# Mutating a minibinder against DinB

The target was damage-inducible protein DinB from Pseudomonadota.

Target sequence: MIKQLIGYKAWANRELFDCLLALPTDIASEPRHTIIRLLNHVHVVDQIFRAHLSATQHGHRALNTLATPSLNELWAAVQEMDQWYLGYTSGLTDEQLQQRLDFVFVDGTAGNLSRAEMLLHVVNHGTYHRGAVGELLHQCSSAPPRDVLTRYF

Starting binder sequence: MSEEERAEEFAREFASLIRKAKNDDEAEAIIGKAKDALNQYPGLSDEDKKKVIDNIRDDFFFNF

This is the structural model for those sequences.
Amino acid sequence: MIKQLIGYKAWANRELFDCLLALPTDIASEPRHTIIRLLNHVHVVDQIFRAHLSATQHGHRALNTLATPSLNELWAAVQEMDQWYLGYTSGLTDEQLQQRLDFVFVDGTAGNLSRAEMLLHVVNHGTYHRGAVGELLHQCSSAPPRDVLTRYF
Amino acid sequence: MSEEERAEEFAREFASLIRKAKNDDEAEAIIGKAKDALNQYPGLSDEDKKKVIDNIRDDFFFNF
């Protein structure tokens, strides 16, 4: 099930970024800026959990960055990230999915989660924030894509 | 300290305050205080001041 959910993450991100890249460049700048900030936050969390899952360092001291990427830069980074999660999860056995990992949250507290729990969080966190992006798209007089898990299946 | 490093330090200080806000009114009050403090910090450009305010606001609204 977790491998399917990572596929859903990649599909939902592509649907959303295709919609965002199709928006006229002269629309209201504040909803557009907020959308980019929010999706960048999702990407930062994805980077943090990639580091924990792969036992590497991420360098983030907060869940947001001071700088705001362009939409094209962000989509390229998100697409690469989604490919990483697809590759990572495809190589896992059920035993590896249930293995618990120790890590440190950005706020310094100790974390202990299974790979499955961490991957589920990554999917769920992205889904939560894509819902907020949908509302921001309505403020731009645009319809968000139909981000529904049962449509992916 | 570079202008970027000062902006990051400022953002972190107010981020710790705004995370304790219990509602939007408290968060907006803290953002107002941050704007007032930035006006007393002549070493930051208007662009960097906006980045700091955006970052502080995101720490309330995008903190999970």

All structures and binding outcomes described here were computed, and none was measured in a laboratory.

## 1. F64L

The F64L variant, with leucine as the binder's last residue, was predicted to bind about as strongly as the starting design. Neither could be placed reliably on the target, so there were no contacts to show what exchanging an aromatic ring for a branched side chain did. The starting design remained the parent, the best design so far and the basis for the next variant.

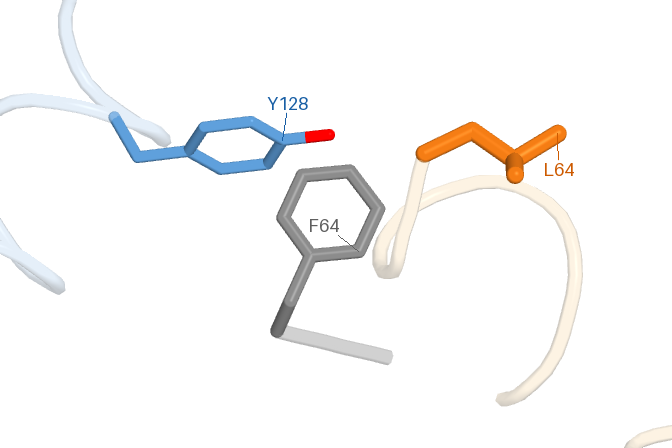
F64L near target Y128, with the old binder laid onto the new pose, the old side chain in gray, the new one in orange and the target's residues in blue. Dashes in these pictures mark polar contacts in a single prediction; the text counts only contacts that most of the models share.

## 2. F64Y

The computed outcome of F64Y was no real change in binding. Tyrosine kept the terminal ring and added a hydroxyl able to form hydrogen bonds, but the binder's placement was still uncertain. The mutation was not kept.

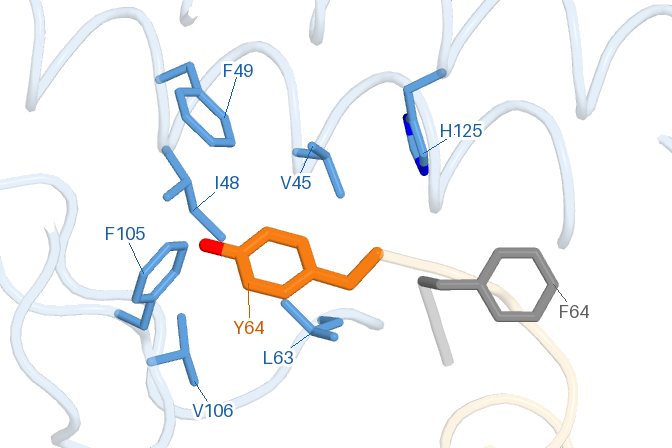
F64Y among target residues including V45, F49, L63 and F105.

## 3. D54K

Next came D54K, in the binder's third helix, and the result was a looser predicted binder than the parent. The mutation turned a negative charge into a positive one. With neither design settled on the target, the loss could not be traced to a contact, and D54 stayed.

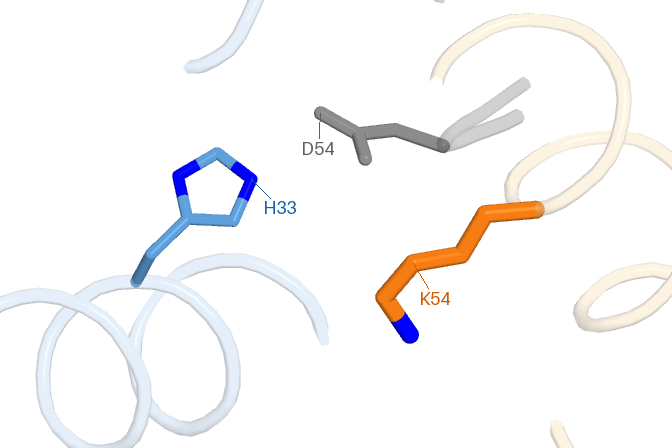
D54K shown with target H33.

## 4. R12L

The R12L variant, mutated in the first helix, was predicted to bind more strongly. The binder now took up a well-defined position, with its L12 resting against target R61. The original arginine may have been repelled by that positive residue, whereas leucine is uncharged and can lie along the hydrocarbon part of an arginine side chain. This variant became the parent.

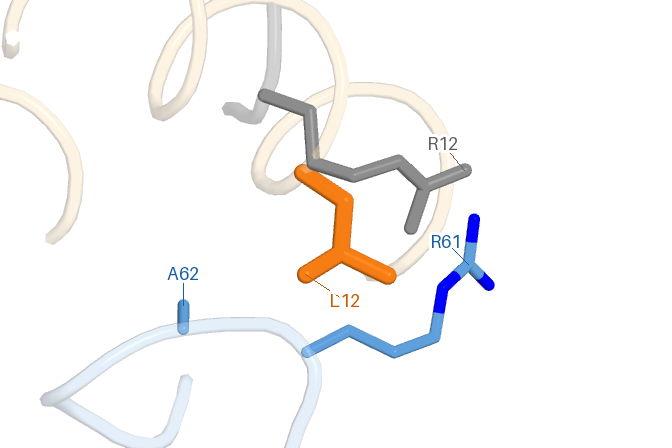
R12L shown with target R61 and A62.

## 5. F62P

For F62P, in the binder's C-terminal loop, the modelled outcome was a large loss of binding. In the parent, F62 lay against target R37, L38 and H41, while its backbone formed hydrogen bonds with target H41 and N64. With proline, the binder no longer had a dependable placement. Removing the aromatic ring and restricting the backbone could both have contributed, and F62 was retained.

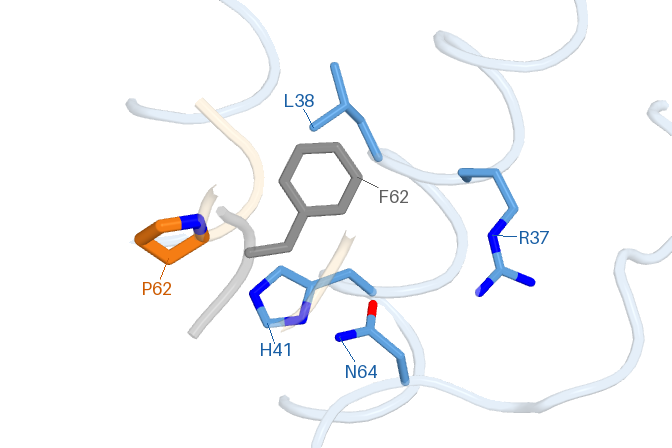
F62P shown with target R37, L38, H41 and N64.

## 6. N55M

The mutation N55M, in the third helix, gave a tighter predicted binder than the parent. Asparagine had formed a hydrogen bond with target R37 and touched target L66. Methionine instead stretched along the target loop at N64, T65 and L66, and its long, flexible side chain probably covered that surface better.

Other contacts shifted too. Binder K51 reached target L66 and binder D54 gained a hydrogen bond to target H33, while binder D58, D59 and F62 lost hydrogen bonds to target N64. N55M was carried forward alongside R12L.

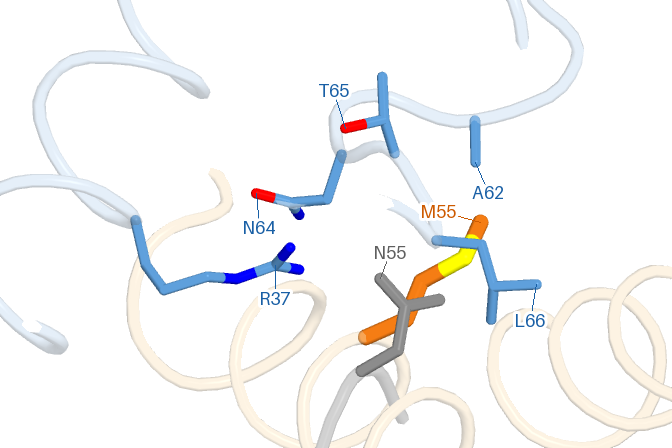
N55M shown with target R37, A62, N64, T65 and L66.

## 7. N63D

The N63D variant, altered in the terminal loop, was expected to bind less strongly. Asparagine had only grazed target H41 and L63, whereas the aspartate's backbone formed hydrogen bonds with target H41 and H125. Binder R19 and D59 also gained bonds to the target's backbone.

In exchange, binder F64 lost its bond to target H41, binder D54 its bond to target H33, and binder F62 its contact with target R37. The new hydrogen bonds apparently did not repay what they displaced, and the parent stood.

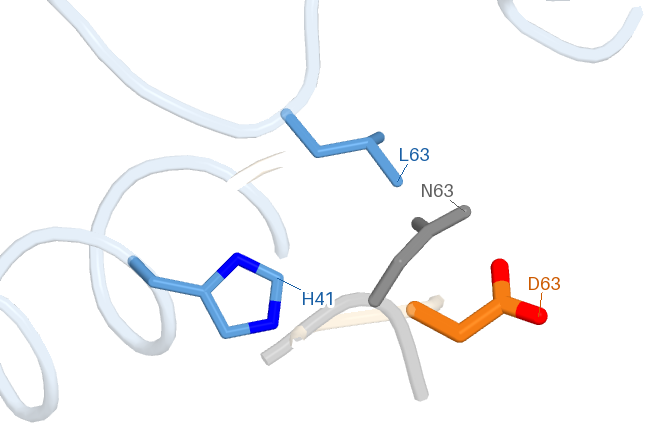
N63D shown with target H41 and L63.

## 8. F62V

The predicted outcome of F62V was a large drop in binding. Valine touched target H41, L63 and H129, but lacked phenylalanine's contacts with target R37 and L38 and its backbone hydrogen bonds. Binder N63 picked up backbone bonds to target H41 and H125, while binder D54 and D58 lost contacts. Being hydrophobic seemed insufficient here, perhaps because valine was too short to span the same surface. The mutation was dropped.

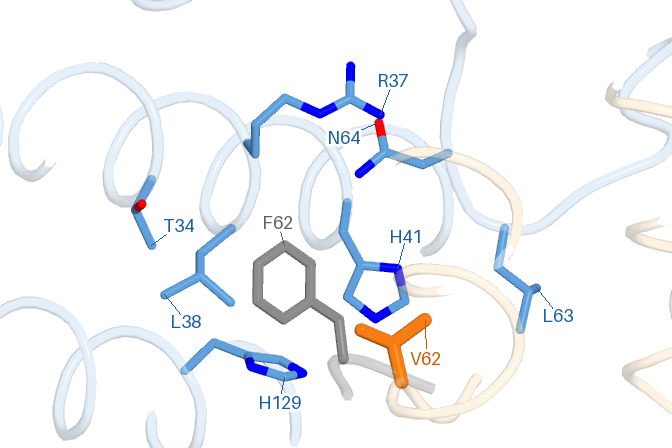
F62V among target residues including R37, L38, H41, L63 and H129.

## 9. K51W

With K51W, in the third helix, the modelled binder was far looser than the parent. Lysine had leaned on target L66, but the tryptophan variant could not be positioned with confidence. A nearby leucine might seem to invite a larger hydrophobic group, yet the rigid indole may not have fitted where a flexible lysine did. K51 was kept.

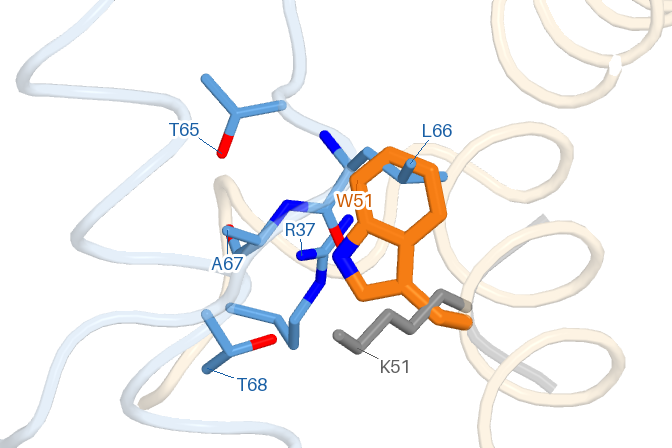
K51W, with the variant laid onto the earlier design's pose, near target R37, T65, L66, A67 and T68.

## 10. R19M and F64L

The variant combining R19M in the first helix with F64L at the C terminus was predicted to bind less strongly. Binder R19 had only brushed target R61, A62 and D107, and methionine settled against target L63. At binder position 64, backbone hydrogen bonds to target H41 and H125 gave way to leucine contacts with target V45, F49, L63 and F105.

Binder D59 gained a hydrogen bond to target N64, and binder D54 lost its bond to target H33. The lost bonds may have outweighed the added nonpolar contact, but neither mutation could be blamed separately. The pair was set aside.

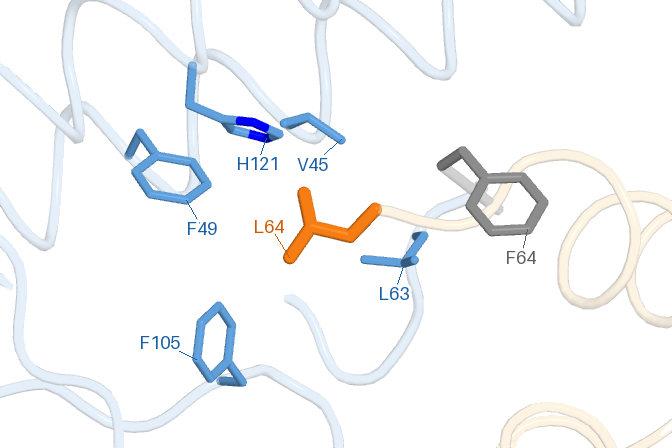
F64L shown with target V45, F49, L63, F105 and H121.

## 11. E8D

The computed outcome of E8D, which shortened an acidic side chain in the first helix, was a loss of binding. Both glutamate and aspartate made only glancing contact with target L66, and the other change was a new contact between binder V52 and that same leucine. The contacts did not explain the loss, and the parent was unchanged.

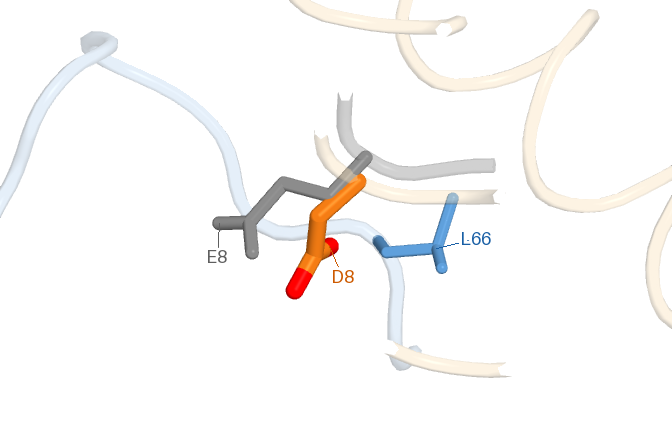
E8D shown with target L66.

## 12. F62E

The next mutation, F62E, produced a much looser predicted binder than the parent. Glutamate stayed against target H41 and formed hydrogen bonds with it and with target N64, but the contacts with target R37 and L38 disappeared. Binder M55 and D58 also lost their contacts with target N64. As with proline and valine, the likely cost was the missing aromatic surface, which new polar contacts did not replace. F62 stayed.

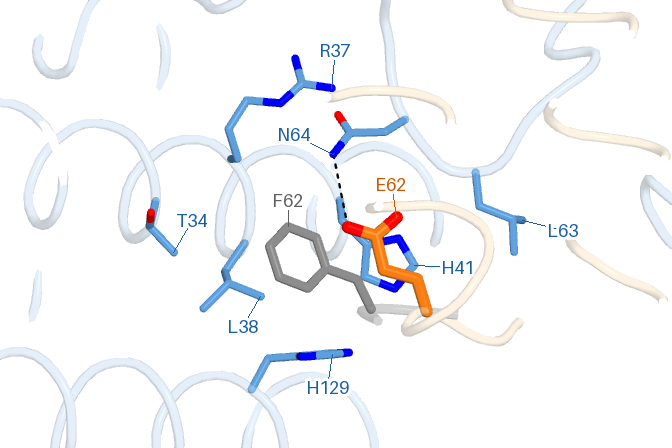
F62E among target residues including R37, L38, H41 and N64.

## 13. D58L

The D58L variant, mutated in the third helix, was modelled as binding less strongly. Aspartate had formed a salt bridge with target R37 and touched target N64. Leucine still met that arginine but could not pair with its charge, which plausibly accounted for part of the loss. Binder M55 also slipped away from target N64 and T65, and binder F62 from target R37. The mutation was not adopted.

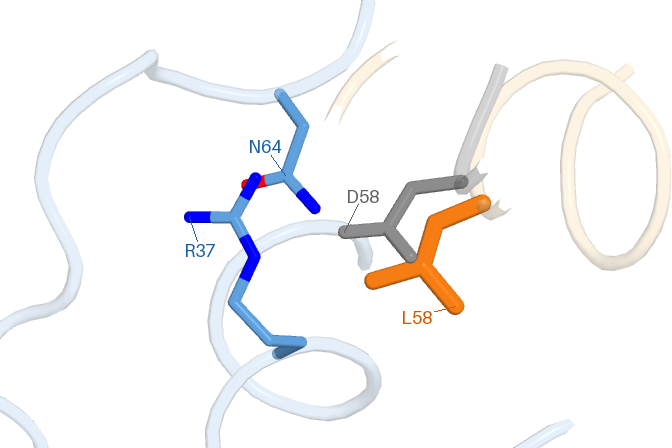
D58L shown with target R37 and N64.

## 14. E9D and M55Q

The expected outcome of E9D in the first helix together with M55Q in the third was weaker binding. Binder position 9 kept its salt bridge with target R61. Glutamine at binder position 55 still touched target N64 and T65 and formed hydrogen bonds to the backbone of target N64 and L66, but lacked methionine's close fit against that leucine.

Binder D59 gained a bond to target N64, while binder D54 lost its bond to target H33. Reduced nonpolar contact was a possible cause, although the two mutations were not tested apart. Neither was kept.

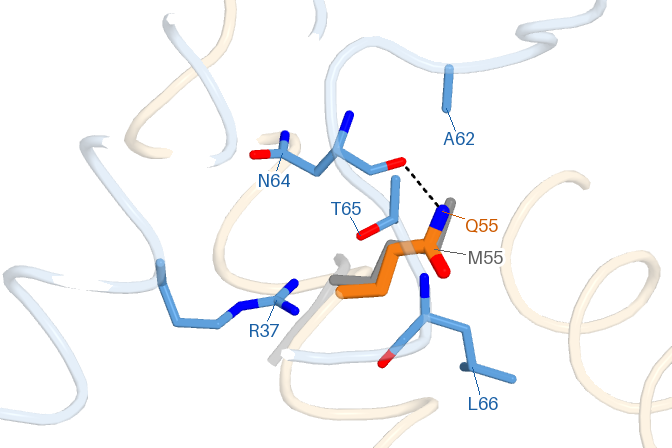
M55Q shown with target R37, A62, N64, T65 and L66.

## 15. L12W

Returning to the first helix, L12W gave a looser predicted binder than the parent. Tryptophan lay against target R61 as leucine had, but the salt bridge from binder E9 to that arginine was lost, as was the bond from binder D54 to target H33. New contacts from binder E8 to target L66 and from binder D59 to target N64 did not appear to compensate. The bulky ring may have disturbed the neighboring charge pair, and L12 was retained.

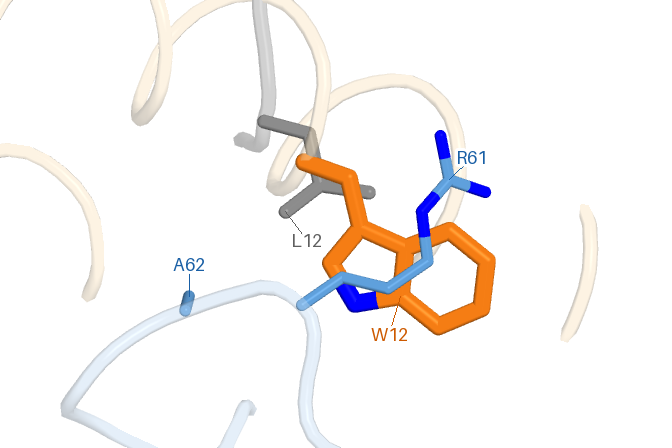
L12W shown with target R61 and A62.

## 16. K51Y and D54T

The variant carrying K51Y and D54T, both in the third helix, was predicted to bind far less strongly. In the parent, K51 touched target L66 and D54 formed a hydrogen bond with target H33, but the variant had no reliable binding position. The result echoed the earlier losses with an aromatic residue at binder position 51 and with replacement of D54, so either mutation or both could have been responsible. Both were discarded.

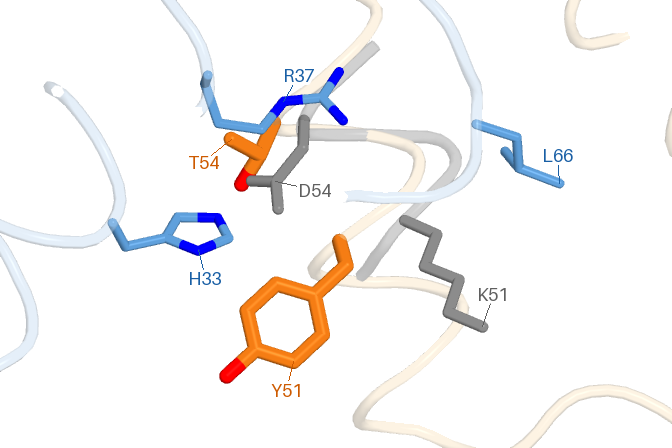
K51Y and D54T, with the variant laid onto the earlier design's pose, near target H33, R37 and L66.

## 17. N63P and F64L

The computed outcome of N63P with F64L, at the end of the terminal loop, was a large gain in binding. Where asparagine had scarcely met target H41 and L63, proline nestled against target Y128 and H129, and its backbone formed hydrogen bonds with target H41, H125 and H129. Binder position 64 gave up its backbone bonds to target H41 and H125, and its leucine lay against target V45, L63 and F105. Binder R19 and D58 gained contacts with the target loop, while binder K51 lost touch with target L66.

Proline restricts the backbone and may have held its carbonyl toward the histidines, leaving leucine free to reach the nonpolar patch. F64L had brought no predicted gain in earlier variants, which suggested a role for proline, but N63P was never tested alone. The pair entered the parent together.

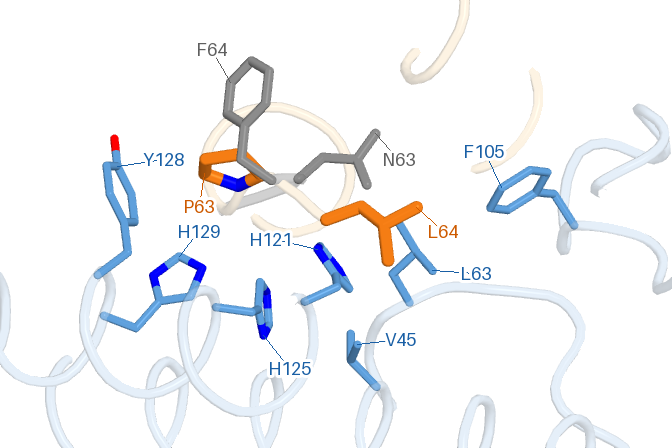
N63P and F64L among target residues including V45, L63, F105, H125, Y128 and H129.

## 18. L64E

When L64E was made in this new parent, the predicted binder was about as tight as before. Glutamate kept the contacts with target V45 and L63, lost that with target F105, and added a hydrogen bond from its backbone to target H121. Binder P63 no longer rested against target H129. These changes may have roughly cancelled, suggesting that the last position did not strictly need a hydrophobic residue. The parent kept L64.

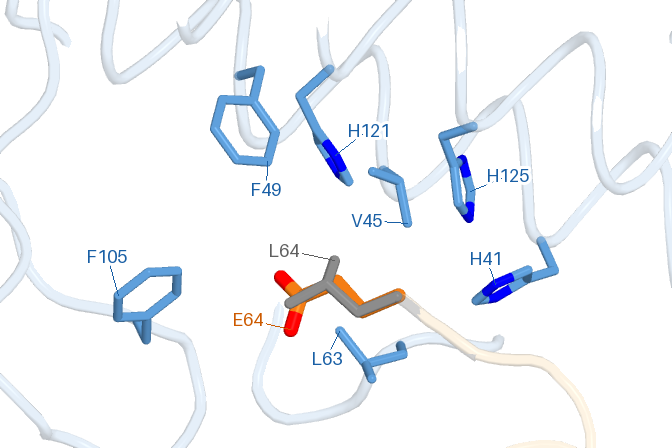
L64E among target residues including V45, L63, F105 and H121.

## 19. L17I and D59E

The variant with L17I in the first helix and D59E in the third was predicted to bind more strongly. Binder position 17 made no lasting contact with the target before or after. At binder position 59, glutamate preserved aspartate's hydrogen bonds to target N64 and to the backbone of target L63 and N64, and extended its contact from target L63 to A62 as well.

Binder R19 lost its contacts with target R61 and L63, and binder D58 its backbone bond to target N64. The longer acid may have reached the loop more comfortably, though an effect of isoleucine within the binder could not be excluded. Both mutations were kept.

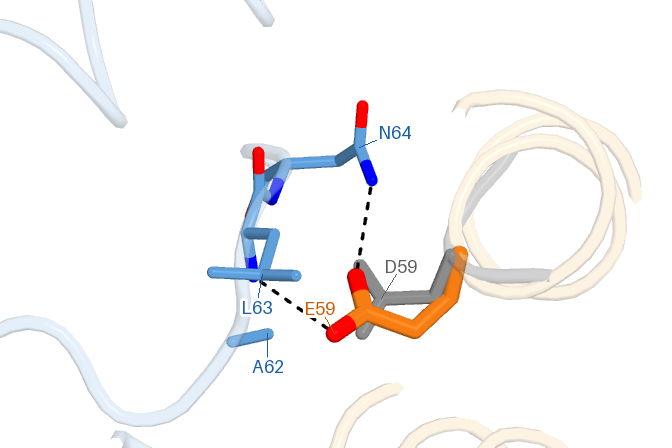
D59E shown with target A62, L63 and N64.

## The final design and what the predictions favor

The best design carried R12L, L17I, N55M, D59E, N63P and F64L. It was predicted to bind far more strongly than the starting design, and its interface was modelled with confidence.

Final binder sequence: MSEEERAEEFALEFASIIRKAKNDDEAEAIIGKAKDALNQYPGLSDEDKKKVIDMIRDEFFFPL

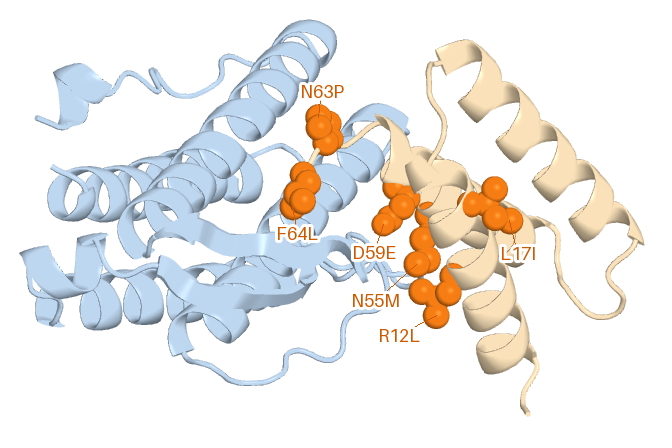
The whole final complex, with the target in pale blue, the binder in pale orange and the side chains that differ from the start as orange spheres.

In the binder's terminal loop, the predictions favor phenylalanine at position 62, lying across target R37, L38 and H41. They also favor proline at 63, introduced together with leucine at 64, with the proline backbone bonded to target H41, H125 and H129. Binder position 64 appears more tolerant, accepting leucine or glutamate beside target V45 and L63.

Along the binder's third helix, they favor methionine at 55 against the target loop from N64 to L66, and aspartates at 54 and 58 facing target H33 and R37, respectively. Glutamate at 59, tested only alongside L17I, supplies hydrogen bonds to the target loop. In the final model, binder K51 and V52 also touch target L66, and binder K50 pairs with target E30. On the binder's first helix, a medium-sized nonpolar residue at 12 and an acid at 9 suit target R61.

The predictions argue against replacing binder F62 with a small or charged residue, putting aromatic bulk at binder positions 12 or 51, and removing the acids at 54 or 58. They also caution against choosing a mutation only because it adds hydrogen bonds, since several variants gained such bonds while losing existing contacts and were predicted to bind more weakly.